Interviewer: The target is NirD, the nitrite reductase small subunit from Microbacteriaceae: MTLIESPAARPTDASHDGLDWIAACHLTQLEPLWGEAVLLPDGSQAALFLLPDGRLFATDNFDPEAHAMVMSRGLVGTRTVDGAIRPTIASPLHKDVYDLETGRCYTSAHLALPTLPVRVRAGVVELRKS

The starting nanobody is: QVQLVESGGGLVQAGGSLKVSCAASGRTFSEYLMAWFRQAPGKEREFVSGILPNGLTTYADSVKGRFTISRDNTKNTVSLQMDSLKPEDTAVYYCAAILEYDNFYTGEKKYDYWGQGTQVTVSS

In silico complex, binder last:
């Protein structure tokens, strides 16, 4: 697993809502279904996931059950919830399953996996701490 | 900035094949989300297919299995190979591009740059 260090956010790239976007990596560095760990400027880690349909998701890399920076090594999948197919990430250590859009844990009601906004700008995957 | 010019349209018999191409000029072509839209007479412009810089693709349900989108970042082109054409595929085909995105977009208002279109006519 490769830890990608993000450069510091540039103030001129801030959105009109006053939040800074953090450059993580070029889109071509991501492979579908493989997670990538990203070290953020504040020392925390995010996990980036690319799905085969082109959707991007970002979560904390910190596994809330295992207390380790391992979510990027988890298994991307799907789960049907109330008739809808939901994108998921399963912990590599405890197999808890989280919704990639909402962070809801489907296997342990007391757990959640924080998510981060993500976009591509000029080929660069960017994420934002909320 | 990018400028887009479509080519390759024409008249084809139902069941036939046609390839339309979009030549892009300007910087950073390889970084754009590229898409094809089409507009039949009297109808709204509708999404046909999209392709990301990393080669991932998506298709409208009506064209899946018949159309193939591709890009050549060295020639700054996006192509749409259209097989098993039907009369309902008759439309002006437009190339579109955007540089900032978080997924494939199927709505035309999301795209910043447009070509002038190329006519495809499928006769029965």
């Amino acid at each position: 697993m490769t830890l990608i260090e993000s450069p510091a956010a540039r103030p001129t790239d801030a959105s009109h809502d006053g939040l800074d976007w953090i450059a993580a990596c070029h889109l071509t560095q991501l492979e579908p279904l493989w997670g990538e760990a990203v070290l953020l400027p504040d020392g925390s880690q995010a996990a980036l996931f690319l799905l085969p349909d082109g959707r991007l998701f970002a979560t904390d890399n910190f596994d809330p059950e295992a207390h380790a920076m391992v979510m990027s090594r988890g298994l991307v999948g799907t789960r049907t919830v109330d008739g809808a197919i939901r994108p998921t990430i399963a912990s590599p250590l405890h197999k808890d399953v989280y919704d990639l859009e909402t962070g809801r844990c489907y296997t342990s009601a007391h757990l959640a996996l924080p998510t981060l906004p993500v976009r591509v700008r000029a080929g660069v995957v960017e994420l934002r701490k909320s | 900035q990018v400028q887009l010019v479509e080519s390759g349209g024409g008249l084809v018999q139902a069941g036939g094949s046609l390839k339309v191409s979009c030549a892009a000029s300007g910087r950073t072509f390889s970084e754009y989300l590229m898409a094809w839209f089409r507009q039949a007479p009297g109808k709204e412009r509708e999404f046909v297919s999209g392709i990301l810089p990393n080669g991932l693709t998506t298709y409208a349900d009506s064209v899946k299995g018949r159309f193939t989108i591709s890009r050549d970042n060295t020639k700054n082109t996006v192509s749409l190979q259209m097989d098993s054409l039907k009369p309902e595929d008759t439309a002006v085909y437009y190339c579109a591009a955007i540089l900032e995105y978080d997924n494939f977009y199927t709505g035309e208002k999301k795209y910043d740059y447009w070509g002038q279109g190329t006519q495809v006519t499928v006769s029965s």

Designer: Every structure and outcome here is a model's prediction, not an experimental result.

Interviewer: Numbering each chain sequentially, true or false: Glu31Leu in CDR1 costs the nanobody some binding.

Designer: False; predicted binding rises sharply, and this mutant becomes the baseline. Glutamate hydrogen-bonds to target His26 and touches Ala122 and Gly123; leucine keeps only Ala122. Elsewhere, binder Thr58 and Asn103 gain hydrogen bonds to the target backbone and binder Leu56 reaches target Gly54, while binder Asn54 and Phe104 lose contacts. The benefit may come from this wider resettling.

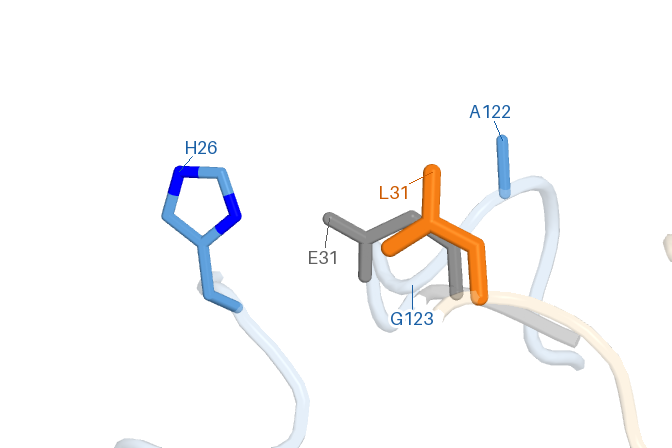
Glu31Leu, old side chain gray and new orange, with target His26, Ala122 and Gly123 in blue. These views use one predicted model apiece and draw its polar contacts as dashes; the description keeps to bonds found in a majority of the models.

Interviewer: What affinity change is expected for Thr58Ser in CDR2?

Designer: A large decrease. Threonine hydrogen-bonds to the backbone of target Asp53, and with serine no reliable pose emerges. Serine keeps the hydroxyl, so threonine's methyl may help orient that bond.

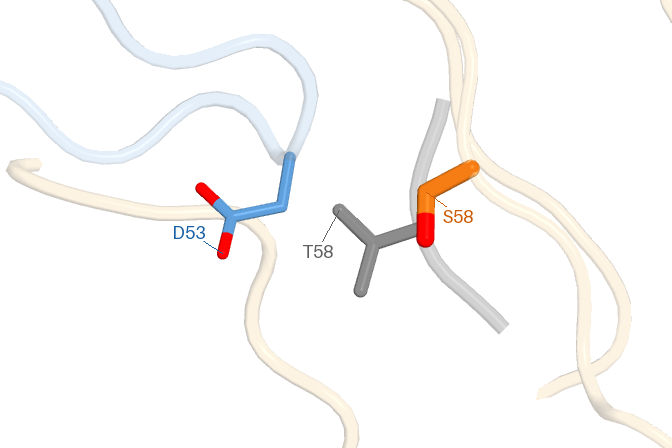
Thr58Ser beside target Asp53.

Interviewer: Will Thr57Ile, next door, let the binder engage more strongly?

Designer: No, about as strongly in the model, so threonine stays. It only grazes target Asp53, and isoleucine finds no lasting contact.

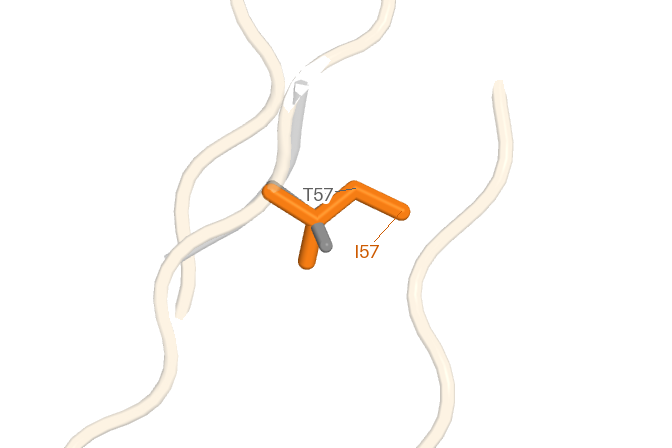
Thr57Ile, with no target residue close enough to draw.

Interviewer: True or false: Leu99Asn in CDR3 costs binding.

Designer: True, predicted binding falls steeply. Leucine rests against target Ala122 and their backbones hydrogen-bond, whereas the mutant cannot be placed confidently. A polar amide probably suits alanine's methyl poorly.

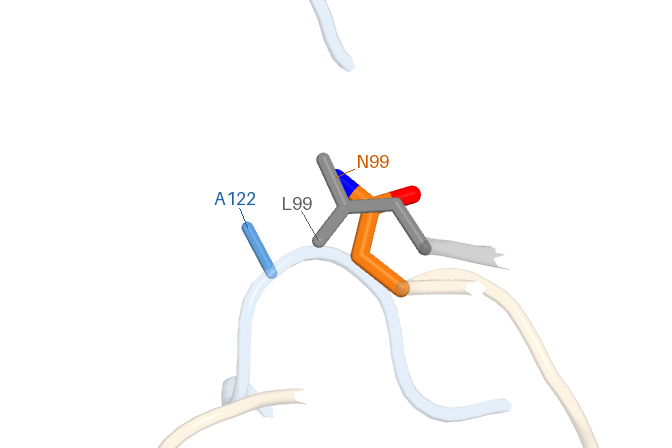
Leu99Asn beside target Ala122.

Interviewer: How is affinity expected to change with Glu100Ser in CDR3?

Designer: It drops sharply. Glutamate lies against target Arg119 and Arg121, forming a salt bridge with Arg119. Serine has neither the charge nor the reach, which may be why its pose is uncertain.

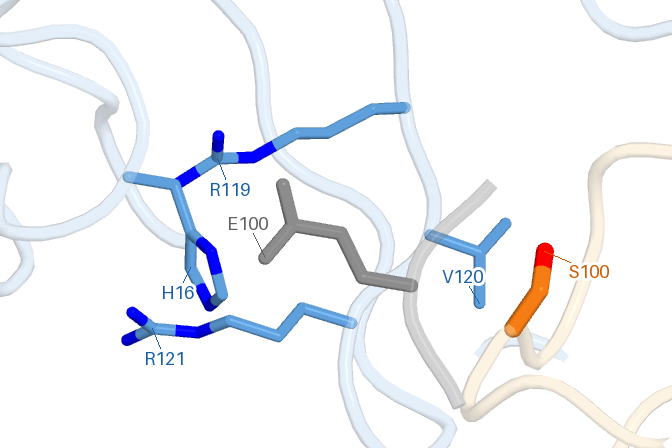
Glu100Ser overlaid on the baseline pose, with target Arg119 and Arg121.

Interviewer: Will Tyr101Thr, in the same loop, strengthen engagement?

Designer: No, predicted binding is far weaker. Threonine keeps tyrosine's packing and backbone pairing with target Val120, even adding a hydrogen bond to that backbone, but the binder sits differently. Those contacts alone don't explain the loss.

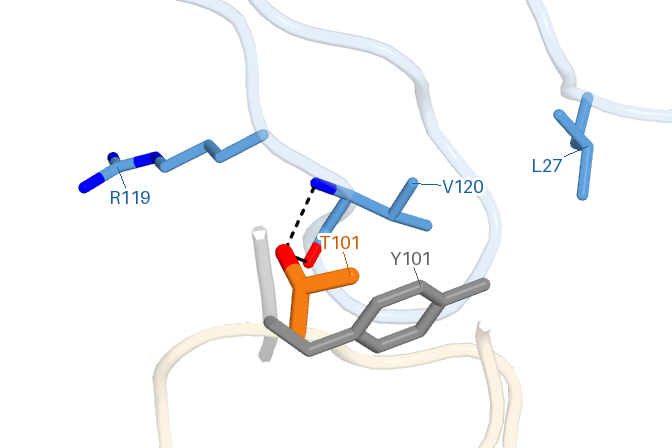
Tyr101Thr with target Leu27, Arg119 and Val120.

Interviewer: True or false: Gly107Lys in CDR3 sacrifices some binding.

Designer: False; modelled binding is retained. Neither residue holds a contact with the target, so the new charge apparently has no partner there. Glycine stays.

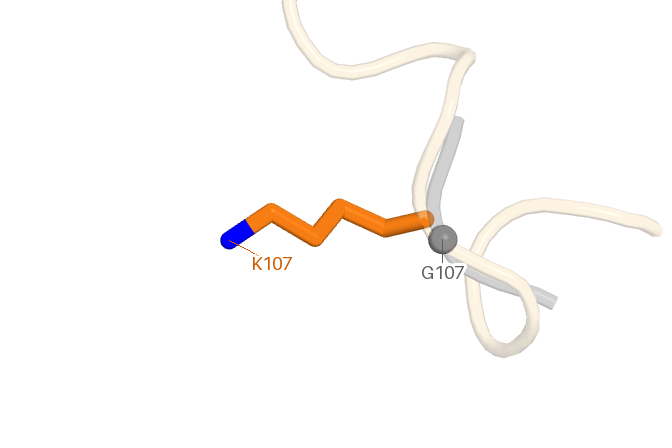
Gly107Lys, with no target residue near enough to show.

Interviewer: What is the expected affinity change for Glu100Leu?

Designer: A large decrease. Leucine cannot form the salt bridge to target Arg119, and no dependable pose appears. With small polar and larger hydrophobic replacements both faring badly, the negative charge is probably what matters.

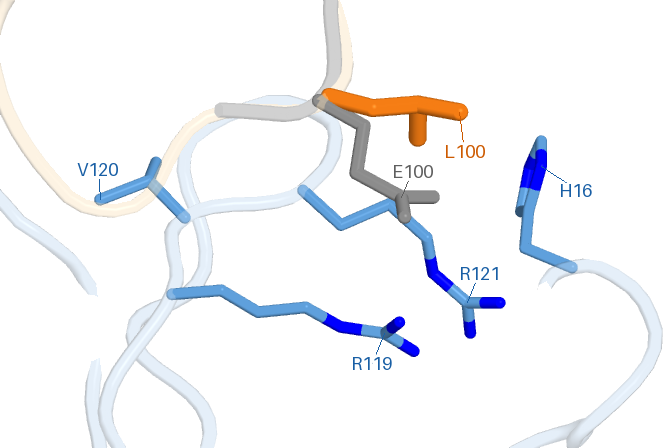
Glu100Leu overlaid on the baseline pose, with target Arg119 and Arg121.

Interviewer: Will Tyr101Arg give a stronger hold?

Designer: No, a much weaker one is predicted. Tyrosine's pairing with target Val120 gives way to an uncertain pose. Target Arg119 and Arg121 might repel arginine, but neutral threonine also loses, suggesting that the aromatic side chain itself helps seat the loop.

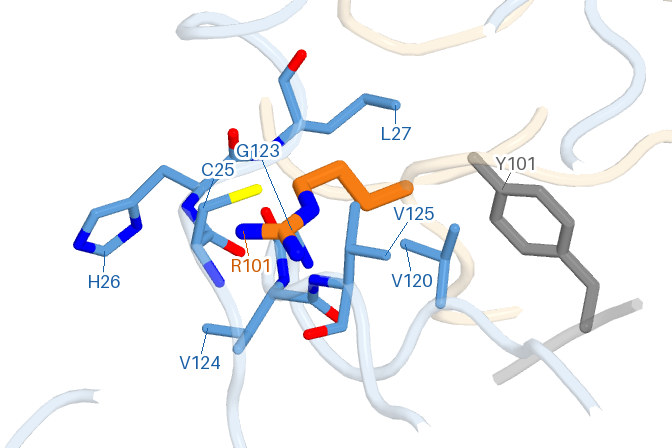
Tyr101Arg overlaid on the baseline pose, with target residues including His26, Leu27 and Val120.

Interviewer: True or false: Tyr105Phe in CDR3 weakens binding.

Designer: False; predicted binding holds level, and tyrosine stays. Both rings brush target Asp53, and phenylalanine also skims target Gly54, which binder Leu56 stops touching. The hydroxyl seems dispensable in this baseline.

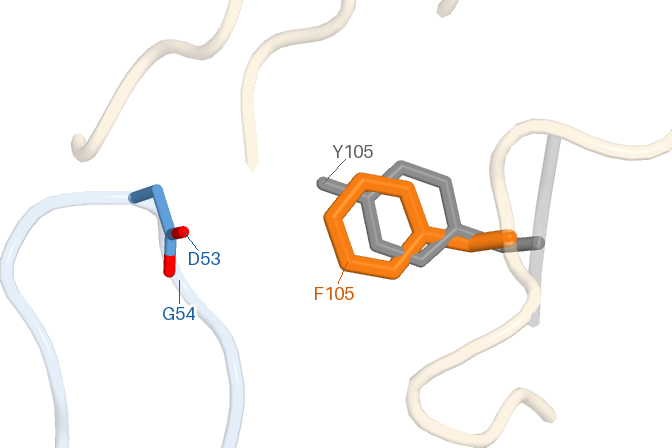
Tyr105Phe with target Asp53 and Gly54.

Interviewer: What should Leu52Phe in CDR2 do to affinity?

Designer: An increase is predicted, making this the new baseline. Leucine contacts target Gly54, while phenylalanine covers Asp53 too, its flat ring plausibly fitting this turn better. That comes despite binder Leu56 losing target Gly54, and binder Thr58 losing its hydrogen bond to target Asp53.

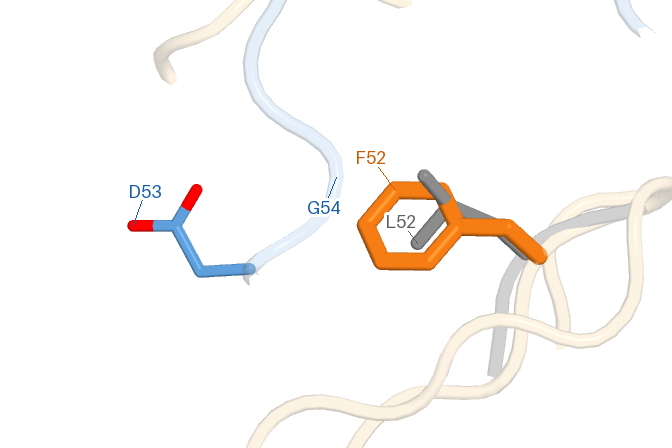
Leu52Phe with target Asp53 and Gly54.

Interviewer: Will Thr58Ser make this baseline engage more strongly?

Designer: No, about as strongly by prediction, so threonine stays. Threonine now simply rests against target Asp53; serine hardly reaches it, and binder Phe52 loses it too. This substitution is costly in the earlier baseline, perhaps because there it has a hydrogen bond to disturb.

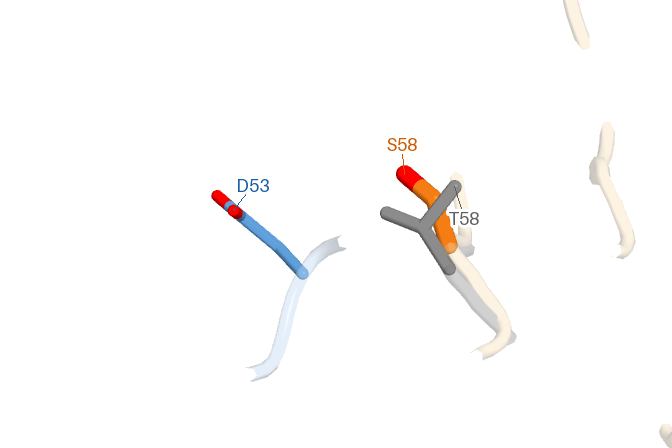
Thr58Ser beside target Asp53.

Interviewer: True or false: Leu56Tyr in CDR2 costs binding.

Designer: True, the predicted loss is large. Leucine nestles against target Pro32, Leu50 and Pro52. Tyrosine keeps only Pro32, and binder Phe52 loses target Asp53. This hydrophobic patch seems a poor fit for a longer, rigid side chain with a polar tip.

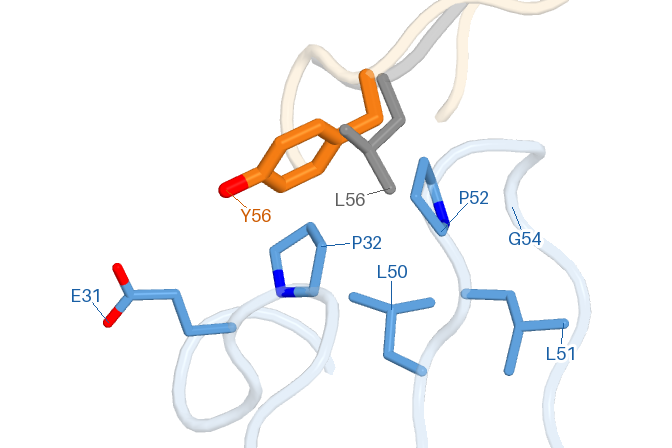
Leu56Tyr with target residues including Pro32, Leu50 and Pro52.

Interviewer: What change in affinity is expected from Asp102Met in CDR3?

Designer: A steep decrease. Aspartate only grazes target Val118 and Arg119, while methionine lies against Trp21 and Arg119; binder Phe52 also loses target Asp53. The contacts don't clearly explain it, though negative charge near the arginine may be worth more than added packing.

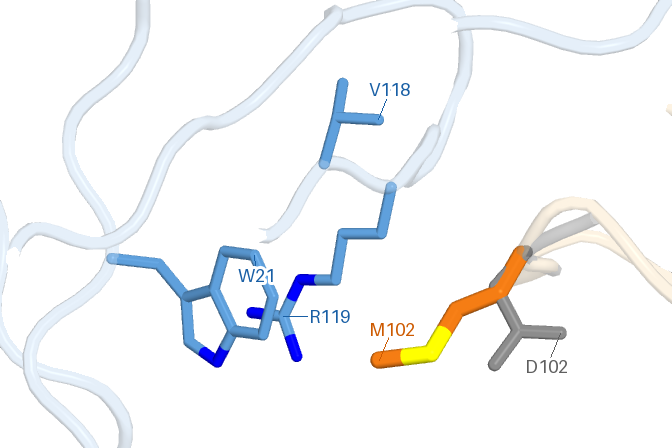
Asp102Met with target Trp21, Val118 and Arg119.

Interviewer: Will Leu99Met tighten the binder's grip?

Designer: No, computed binding is about the same, and leucine stays. Methionine preserves both the packing and the backbone hydrogen bond with target Ala122. Set against asparagine, this suggests the position needs a hydrophobic side chain, with some freedom of shape.

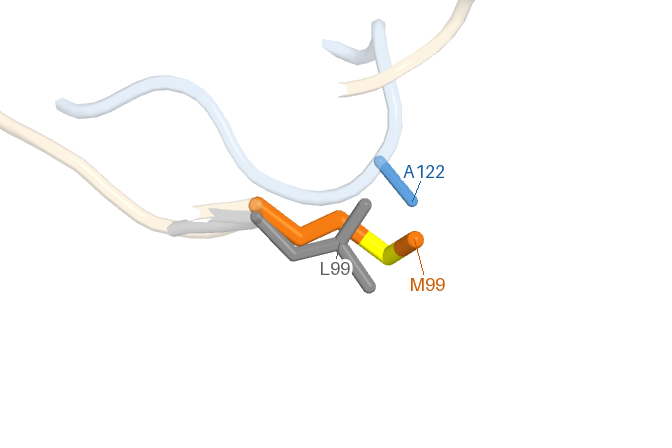
Leu99Met beside target Ala122.

Interviewer: True or false: Asn103Gln in CDR3 gives up some binding.

Designer: True, a great deal in the prediction. Both residues contact target Arg55, but glutamine loses the hydrogen bond to the backbone of target Leu56, probably because its extra methylene misplaces the amide. Binder Phe52 loses its packing, and Tyr105 its hydrogen bond, with target Asp53. New contacts from binder Phe52, Asn54 and Asp102 to target Leu27, Thr28 and Leu56, respectively, don't compensate.

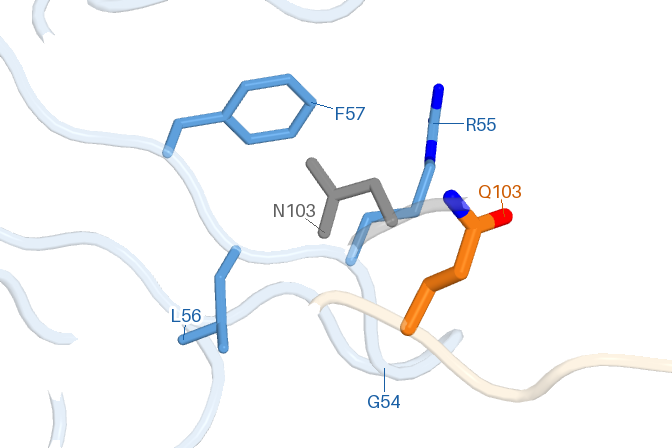
Asn103Gln with target Gly54, Arg55, Leu56 and Phe57.

Interviewer: Which design comes out best overall?

Designer: The one carrying Glu31Leu and Leu52Phe, predicted to bind far better than the start: QVQLVESGGGLVQAGGSLKVSCAASGRTFSLYLMAWFRQAPGKEREFVSGIFPNGLTTYADSVKGRFTISRDNTKNTVSLQMDSLKPEDTAVYYCAAILEYDNFYTGEKKYDYWGQGTQVTVSS

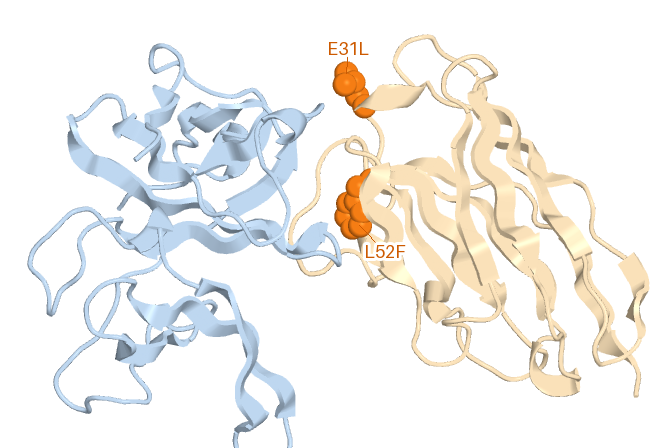
The final complex, target pale blue and binder pale orange, with Glu31Leu and Leu52Phe as orange spheres.

Interviewer: What does this target want from a binder?

Designer: The predictions favor a CDR3 that pairs its backbone with target Val120 and Ala122. That loop does best with leucine or methionine at 99, glutamate at 100 facing target Arg119, tyrosine at 101, aspartate at 102, and asparagine at 103 reaching the backbone of target Leu56. Elsewhere on the binder, they favor leucine at 31 beside target Ala122, phenylalanine at 52 over target Asp53 and Gly54, and leucine at 56 on the hydrophobic patch. Threonine is the safer choice at 58, while 57, 105 and 107 tolerate the substitutions tried.

They disfavor removing the binder's negative charge at 100 or 102, making 99 polar, trading the ring at 101 for threonine or arginine, lengthening 103, or enlarging 56 to tyrosine.